Interviewer: The starting design is a 69-residue minibinder, and its target is a TetR family transcriptional regulator.

Target sequence: MTSIRHNDGVLDAARDCVLAYGVRRTTLTDVARRAGVSRMTIYRRWPDVRTLVADLMTREWVRVVAGLDLSDPVRAVVAGVRGLREHPLWRKIVEADPELLVPYLLDRRGASHDAILEVLEPAVGDPARARAVLLVAQSFLLSAPTMLDPVTMDELDAELTALLEAYLGQLAERRQTLP

Starting binder: SILEYFKEMLANEEGFLEAVELMKAYLQEAVEEADDGEEPSEETEEIMDLFDDAMEELYSNYPDEVDEF

The two are predicted to dock like this:
Amino acid sequence: MTSIRHNDGVLDAARDCVLAYGVRRTTLTDVARRAGVSRMTIYRRWPDVRTLVADLMTREWVRVVAGLDLSDPVRAVVAGVRGLREHPLWRKIVEADPELLVPYLLDRRGASHDAILEVLEPAVGDPARARAVLLVAQSFLLSAPTMLDPVTMDELDAELTALLEAYLGQLAERRQTLP
Amino acid sequence: SILEYFKEMLANEEGFLEAVELMKAYLQEAVEEADDGEEPSEETEEIMDLFDDAMEELYSNYPDEVDEF
């Protein structure tokens, strides 16, 4: 699909704009100029900058998930949290535009969450388990930095691993003991 | 003109959010009616600039309202 290739170039330009000025100061016109496409092309696909940034975030988070080895879901989730924490776009949004994250905590699931759940549900075998795992992972992603000192981030990542191993291991054992 | 109409609405606190919604609809219709690769008219381009400025102001001054747009 030729439109998918054009979208990647536009989303790359949007990423560069957001990394440079944050979401609030990024305009669709600036993205069009940086991407070398017409303003009409941008406005046709993304009616406002919020829609464009949502697509950008989804593409970037899906790329992190696509690099994970889901044969071991616990290790994959912890690696995903570490990968997102270190992602330049994530760090910029948390630093400059943290209010963008609030609706996804309080009001609704986003396209990024749906994409992650589509990958996670088969890996953990149950929609409710996938959501529980995502909620725990998201909590560590967002809030682990507030728990540092004397505890290190590596120590918190080890605790996340232990929590997920206990949760997913316990459920597998219970299933094996039923008639 | 439609451009001056939007400018007047944006300057009025009571009309700001309505103007943002109307400009969004105007631009969507202009985009839908345009041929592939067609550049926007000068008036449409000015409305795009005005809309970009209004959205930046909306994000800065009305953060709770951003989710509505």

How does the binder sit on the target?

Designer: The predictions give it no reliable placement, so I can't name any contacts for it. All the structures and binding outcomes we discuss come from computation, not from measurement. Each candidate is compared with the parent sequence, meaning the best design up to that point.

Interviewer: What does Val31Gln do, in the binder's second helix?

Designer: It gives a predicted loss. A compact, branched hydrophobic side chain becomes a longer polar amide, but without a settled pose I can't say what either one touches.

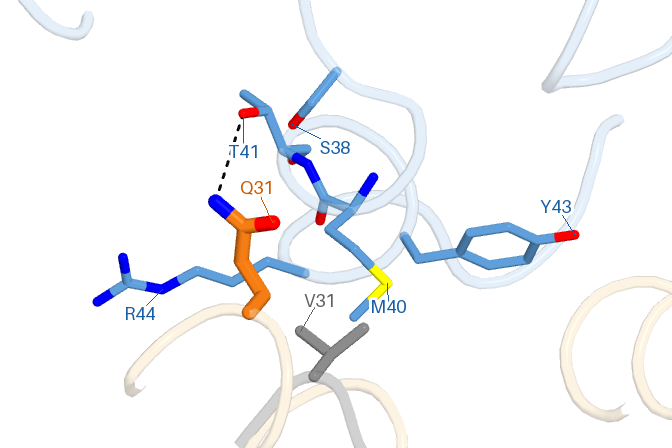
Val31Gln is shown with the old side chain in gray, the new one in orange, and target residues including Met40, Tyr43 and Arg44 in blue. Dashes in these pictures mark polar contacts in a single prediction; the text goes by what most predictions agree on, which may be fewer bonds.

Interviewer: And Val31Trp, at the same position?

Designer: That candidate is expected to be a weaker binder. Tryptophan is largely hydrophobic, like valine, but far bulkier. Since a polar and an aromatic replacement both lose ground, size may matter here, though the placement is still uncertain.

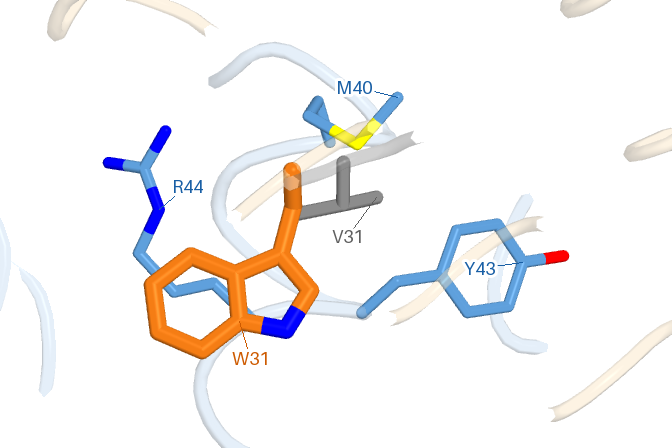
Binder swap Val31Trp is drawn with target Met40, Tyr43 and Arg44.

Interviewer: How about Met48Tyr, in the binder's third helix?

Designer: Predicted binding is weaker. A flexible side chain gives way to a rigid ring with a hydroxyl, and there are no dependable contacts to explain the result.

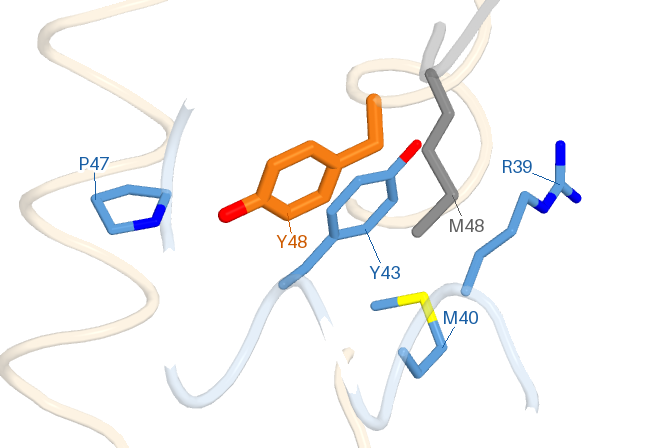
Met48Tyr appears alongside target Arg39, Met40, Tyr43 and Pro47.

Interviewer: What comes of Glu45Asp, about a turn earlier in that helix?

Designer: It is predicted to be neutral. The swap keeps the negative charge on a shorter side chain, and the pose remains unresolved. The parent sequence keeps Glu45.

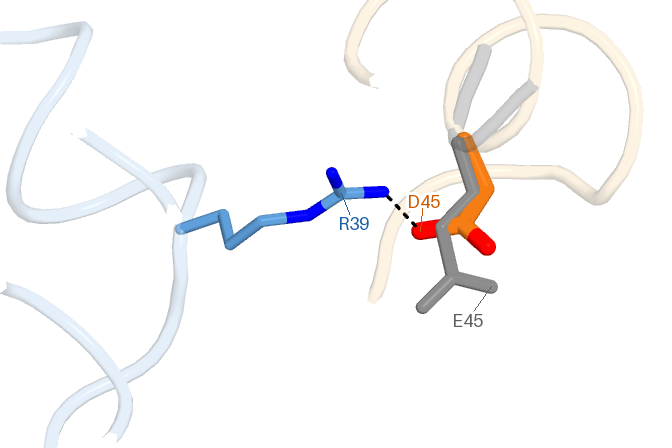
Glu45Asp is shown with the target's Arg39.

Interviewer: Back in the second helix, what about Lys24Phe?

Designer: That is a predicted loss. It removes a positive charge from an already acidic binder and adds an aromatic ring. I can't tell which of those changes matters.

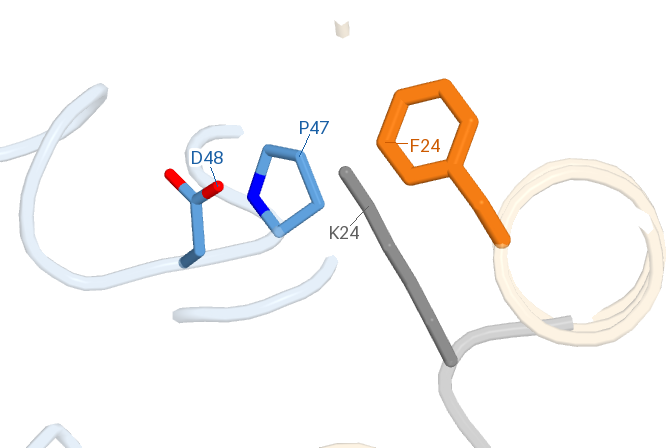
Lys24Phe is pictured with target Pro47 and Asp48.

Interviewer: How does Asp49Glu fare, in the third helix?

Designer: It is predicted to be deleterious. The charge is unchanged, so the extra length or flexibility may be responsible, although neither version is placed well enough to check.

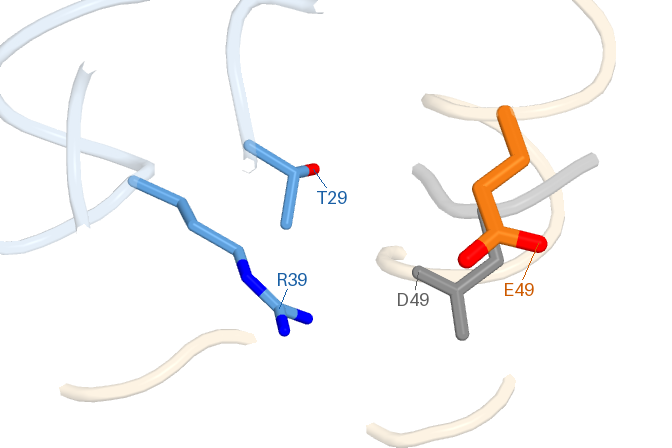
Asp49Glu is drawn with target Thr29 and Arg39.

Interviewer: And Glu45Trp?

Designer: Predicted binding is weaker. With no trustworthy pose, I can only infer that this position accepts a small acid more readily than a large, uncharged ring.

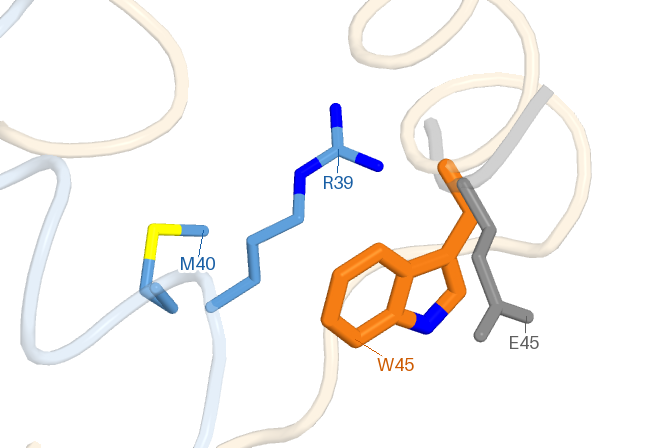
Glu45Trp appears with target Arg39 and Met40.

Interviewer: What happens with Val31Tyr?

Designer: This candidate is expected to be a weaker binder too. Its position on the target is unclear, but tyrosine, like glutamine and tryptophan, is larger than the valine it replaces.

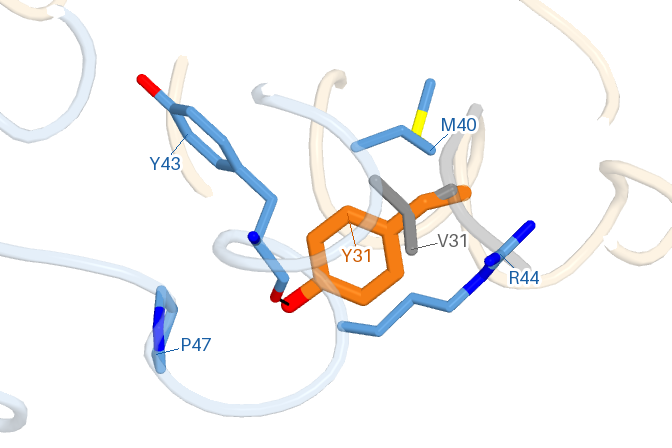
Val31Tyr is shown with target Met40, Tyr43, Arg44 and Pro47.

Interviewer: What about Met48Leu?

Designer: It brings a predicted loss. Leucine is hydrophobic and suits a helix, but it is branched and less pliable than methionine. Together with the tyrosine result, that may point to a preference for a slender, flexible side chain, though I have no contacts to support it. The starting design is still the parent sequence.

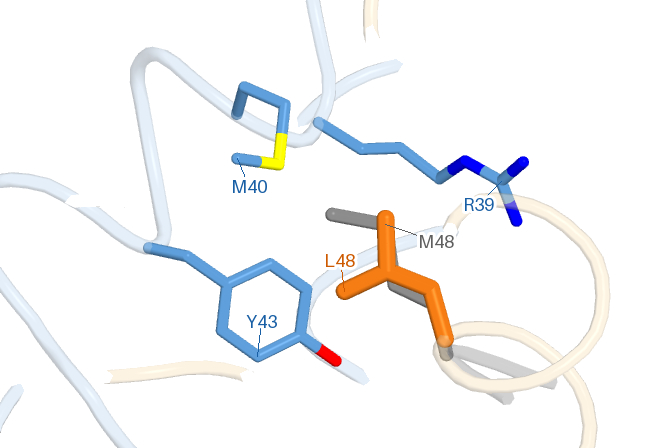
Met48Leu is pictured with target Arg39, Met40 and Tyr43.

Interviewer: Further along the third helix, what does Glu56Ile do?

Designer: It gives a predicted gain. The binder now has a defined pose, in which Ile56 rests against the target's Thr27. Threonine's methyl group offers a small nonpolar surface, which plausibly suits isoleucine better than a charged glutamate. That contact may not be the whole reason the pose settles. Ile56 joins the parent sequence.

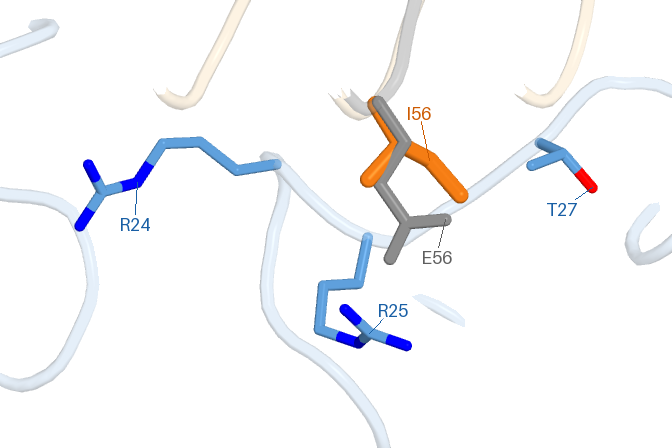
Glu56Ile is drawn with target Arg24, Arg25 and Thr27.

Interviewer: And Tyr59Phe, a turn beyond it?

Designer: The modelled interface improves. The binder's Tyr59 lies against target Val23, Arg24, Val49, Arg50 and Leu100, and phenylalanine keeps those contacts except for Leu100. Elsewhere, the backbone of binder Phe69 loses a hydrogen bond to target Tyr104.

The contacts alone therefore don't explain the gain. One possibility is that tyrosine's hydroxyl is costly to bury among valines and the nonpolar stems of arginines, where a plain ring fits comfortably. Phe59 is carried forward with Ile56.

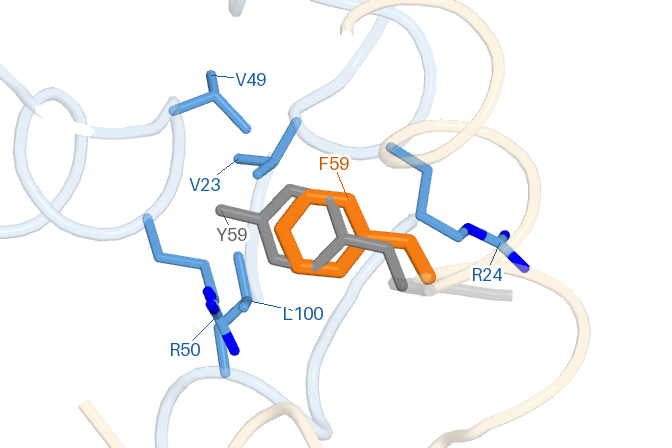
Tyr59Phe appears with target Val23, Arg24, Val49, Arg50 and Leu100.

Interviewer: What does Val31Trp do in this parent sequence?

Designer: It is predicted to be deleterious here as well. The binder's Val31 nestles against target Met40, Tyr43 and Arg44, and its backbone hydrogen-bonds to Arg44. Tryptophan still touches Met40 and Arg44 but loses both that bond and the Tyr43 contact. Binder Asp52 also loses its hydrogen bond to Tyr43.

Other contacts appear: binder Met48 meets target Met40, and the backbones of binder Glu45 and Asp67 hydrogen-bond to target Arg39 and Tyr104, respectively. I infer that the bulky ring shifts the binder into a poorer overall fit.

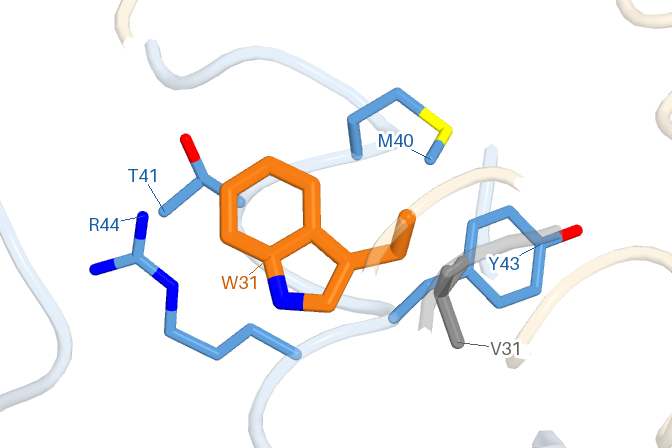
Val31Trp is shown with target Met40, Thr41, Tyr43 and Arg44.

Interviewer: How about Glu45Ser?

Designer: Predicted binding is about the same. The binder's glutamate only grazes target Arg39, whereas serine forms a hydrogen bond with it. Perhaps that bond just offsets the loss of a loose charge attraction. The swap isn't kept.

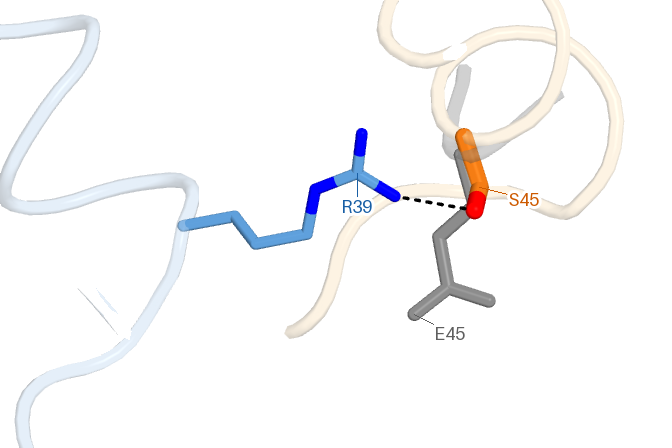
Glu45Ser is pictured with target Arg39.

Interviewer: And Val31Tyr, with Ile56 and Phe59 in place?

Designer: The modelled interface deteriorates. Like valine, tyrosine contacts target Met40, Tyr43 and Arg44, and a side-chain hydrogen bond to Arg44 replaces the backbone one. The backbones of binder Glu45 and Glu68 gain hydrogen bonds to target Arg39 and Tyr104, respectively, while binder Asp52 loses its bond to target Tyr43. As with tryptophan, a larger residue seems to disturb the fit in a way that new bonds don't repay.

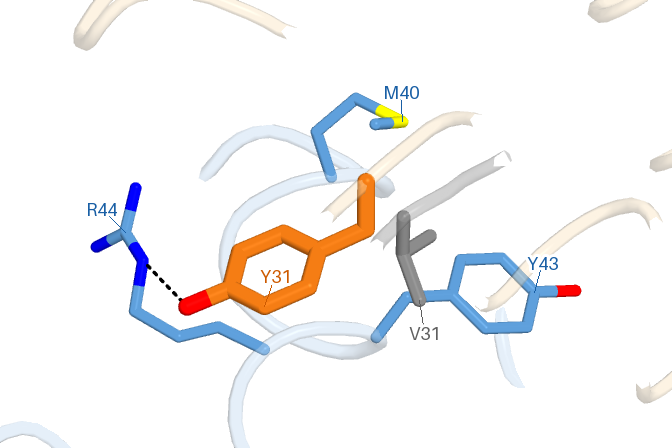
Val31Tyr is drawn with target Met40, Tyr43 and Arg44.

Interviewer: What is the effect of Asp49Asn?

Designer: It is predicted to be neutral. The binder's Asp49 forms a salt bridge with target Arg39, and asparagine makes a hydrogen bond instead. Since the longer glutamate gives a predicted loss, reach may matter more than charge, although that comparison involves a different parent sequence. Asp49 stays.

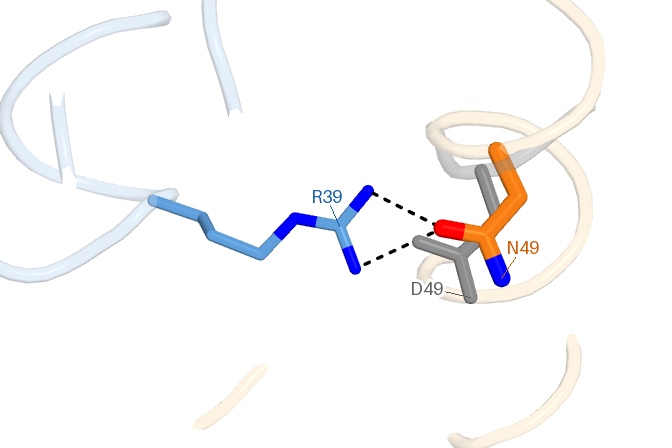
Asp49Asn appears with the target's Arg39.

Interviewer: What about Glu45Met?

Designer: That candidate is expected to be a weaker binder. Both side chains merely brush target Arg39, so the contacts offer no explanation. With aspartate and serine tolerated, and tryptophan and methionine disfavored, the position appears to prefer a polar residue.

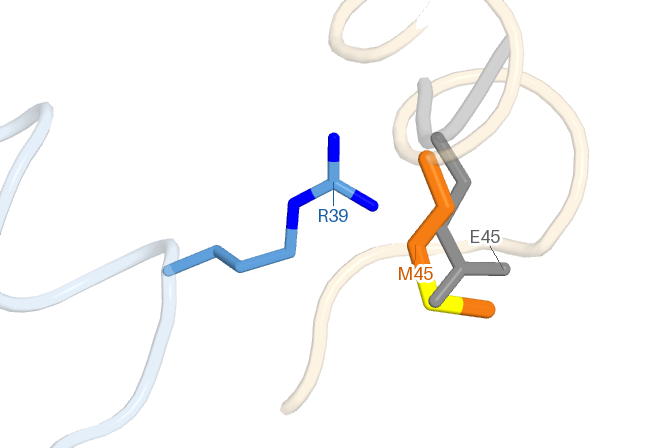
Glu45Met is shown with target Arg39.

Interviewer: What does Glu68Val do, in the loop at the binder's C-terminus?

Designer: It is predicted to be beneficial. Glu68 has no lasting contact with the target, whereas valine settles against target Arg50 and Val53, and its backbone hydrogen-bonds to target Tyr104. Its neighbors engage too: binder Asp67 and the backbone of binder Phe69 gain hydrogen bonds to Tyr104, and Phe69 reaches target Met57.

In exchange, the hydrogen bonds from binder Val31's backbone to target Arg44 and from binder Asp52 to target Tyr43 disappear. That suggests their loss alone doesn't account for the results at position 31. My reading is that a small hydrophobic residue helps anchor the tail on a nonpolar patch. Val68 is kept.

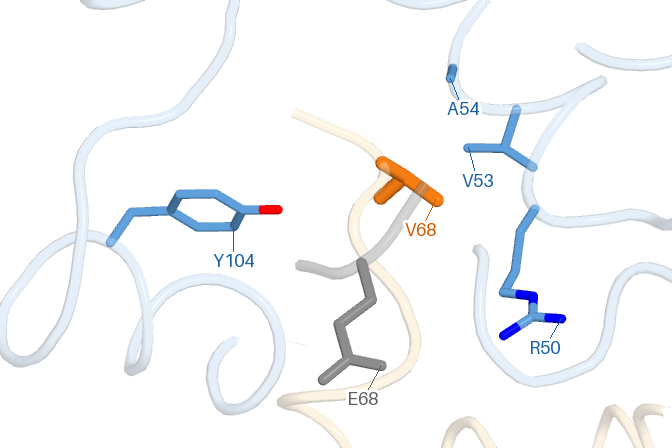
Glu68Val is shown with the old binder laid onto the new pose, alongside target Arg50, Val53, Ala54 and Tyr104.

Interviewer: Which design is the best overall?

Designer: The one combining Glu56Ile, Tyr59Phe and Glu68Val. It is expected to be a far stronger binder than the starting design, and its interface is predicted with confidence.

Final binder: SILEYFKEMLANEEGFLEAVELMKAYLQEAVEEADDGEEPSEETEEIMDLFDDAMIELFSNYPDEVDVF

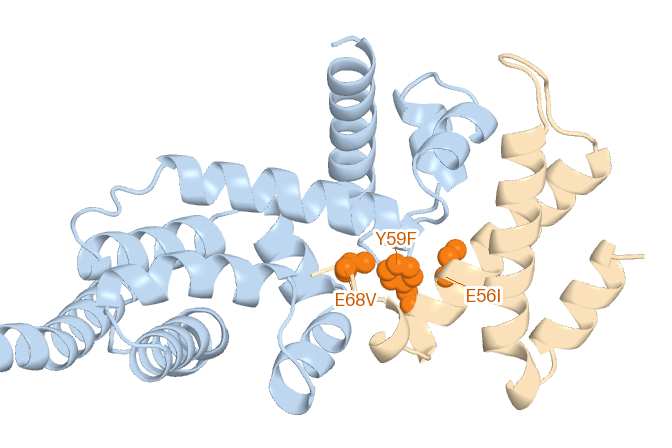
The whole final complex is shown with the target in pale blue, the binder in pale orange, and the side chains that differ from the start as orange spheres.

Interviewer: So what does this target want from a binder?

Designer: The predictions favor hydrophobic side chains sized to their patches. That means isoleucine at binder position 56 against target Thr27, phenylalanine at 59 among target Val23, Arg24, Val49, Arg50 and, in the final pose, Leu100, and valine at 68 against target Arg50 and Val53. They also favor keeping the binder's compact Val31 against target Met40, Tyr43 and Arg44, and its flexible Met48 against target Arg39 and Tyr43. Near Arg39, binder position 49 suits a short acid or amide, and 45 suits a polar residue.

Other modelled contacts have less evidence from swaps behind them. Binder Phe69 sits among target Met57, Ile93, Leu100, Leu101 and Tyr104, while binder Leu27, Phe51, Met55 and Leu58 cover target residues from Tyr43 to Arg50. Salt bridges join binder Glu21 to target Arg50, binder Lys24 to target Asp48, and binder Asp64 to target Arg108.

On the binder, the predictions argue against larger residues at 31, tyrosine or leucine at 48, large hydrophobics at 45, a longer acid at 49 and phenylalanine at 24, though the results behind the warnings at 24, 48 and 49 come from candidates with no reliable pose. Overall, they favor a good nonpolar fit over simply adding hydrogen bonds.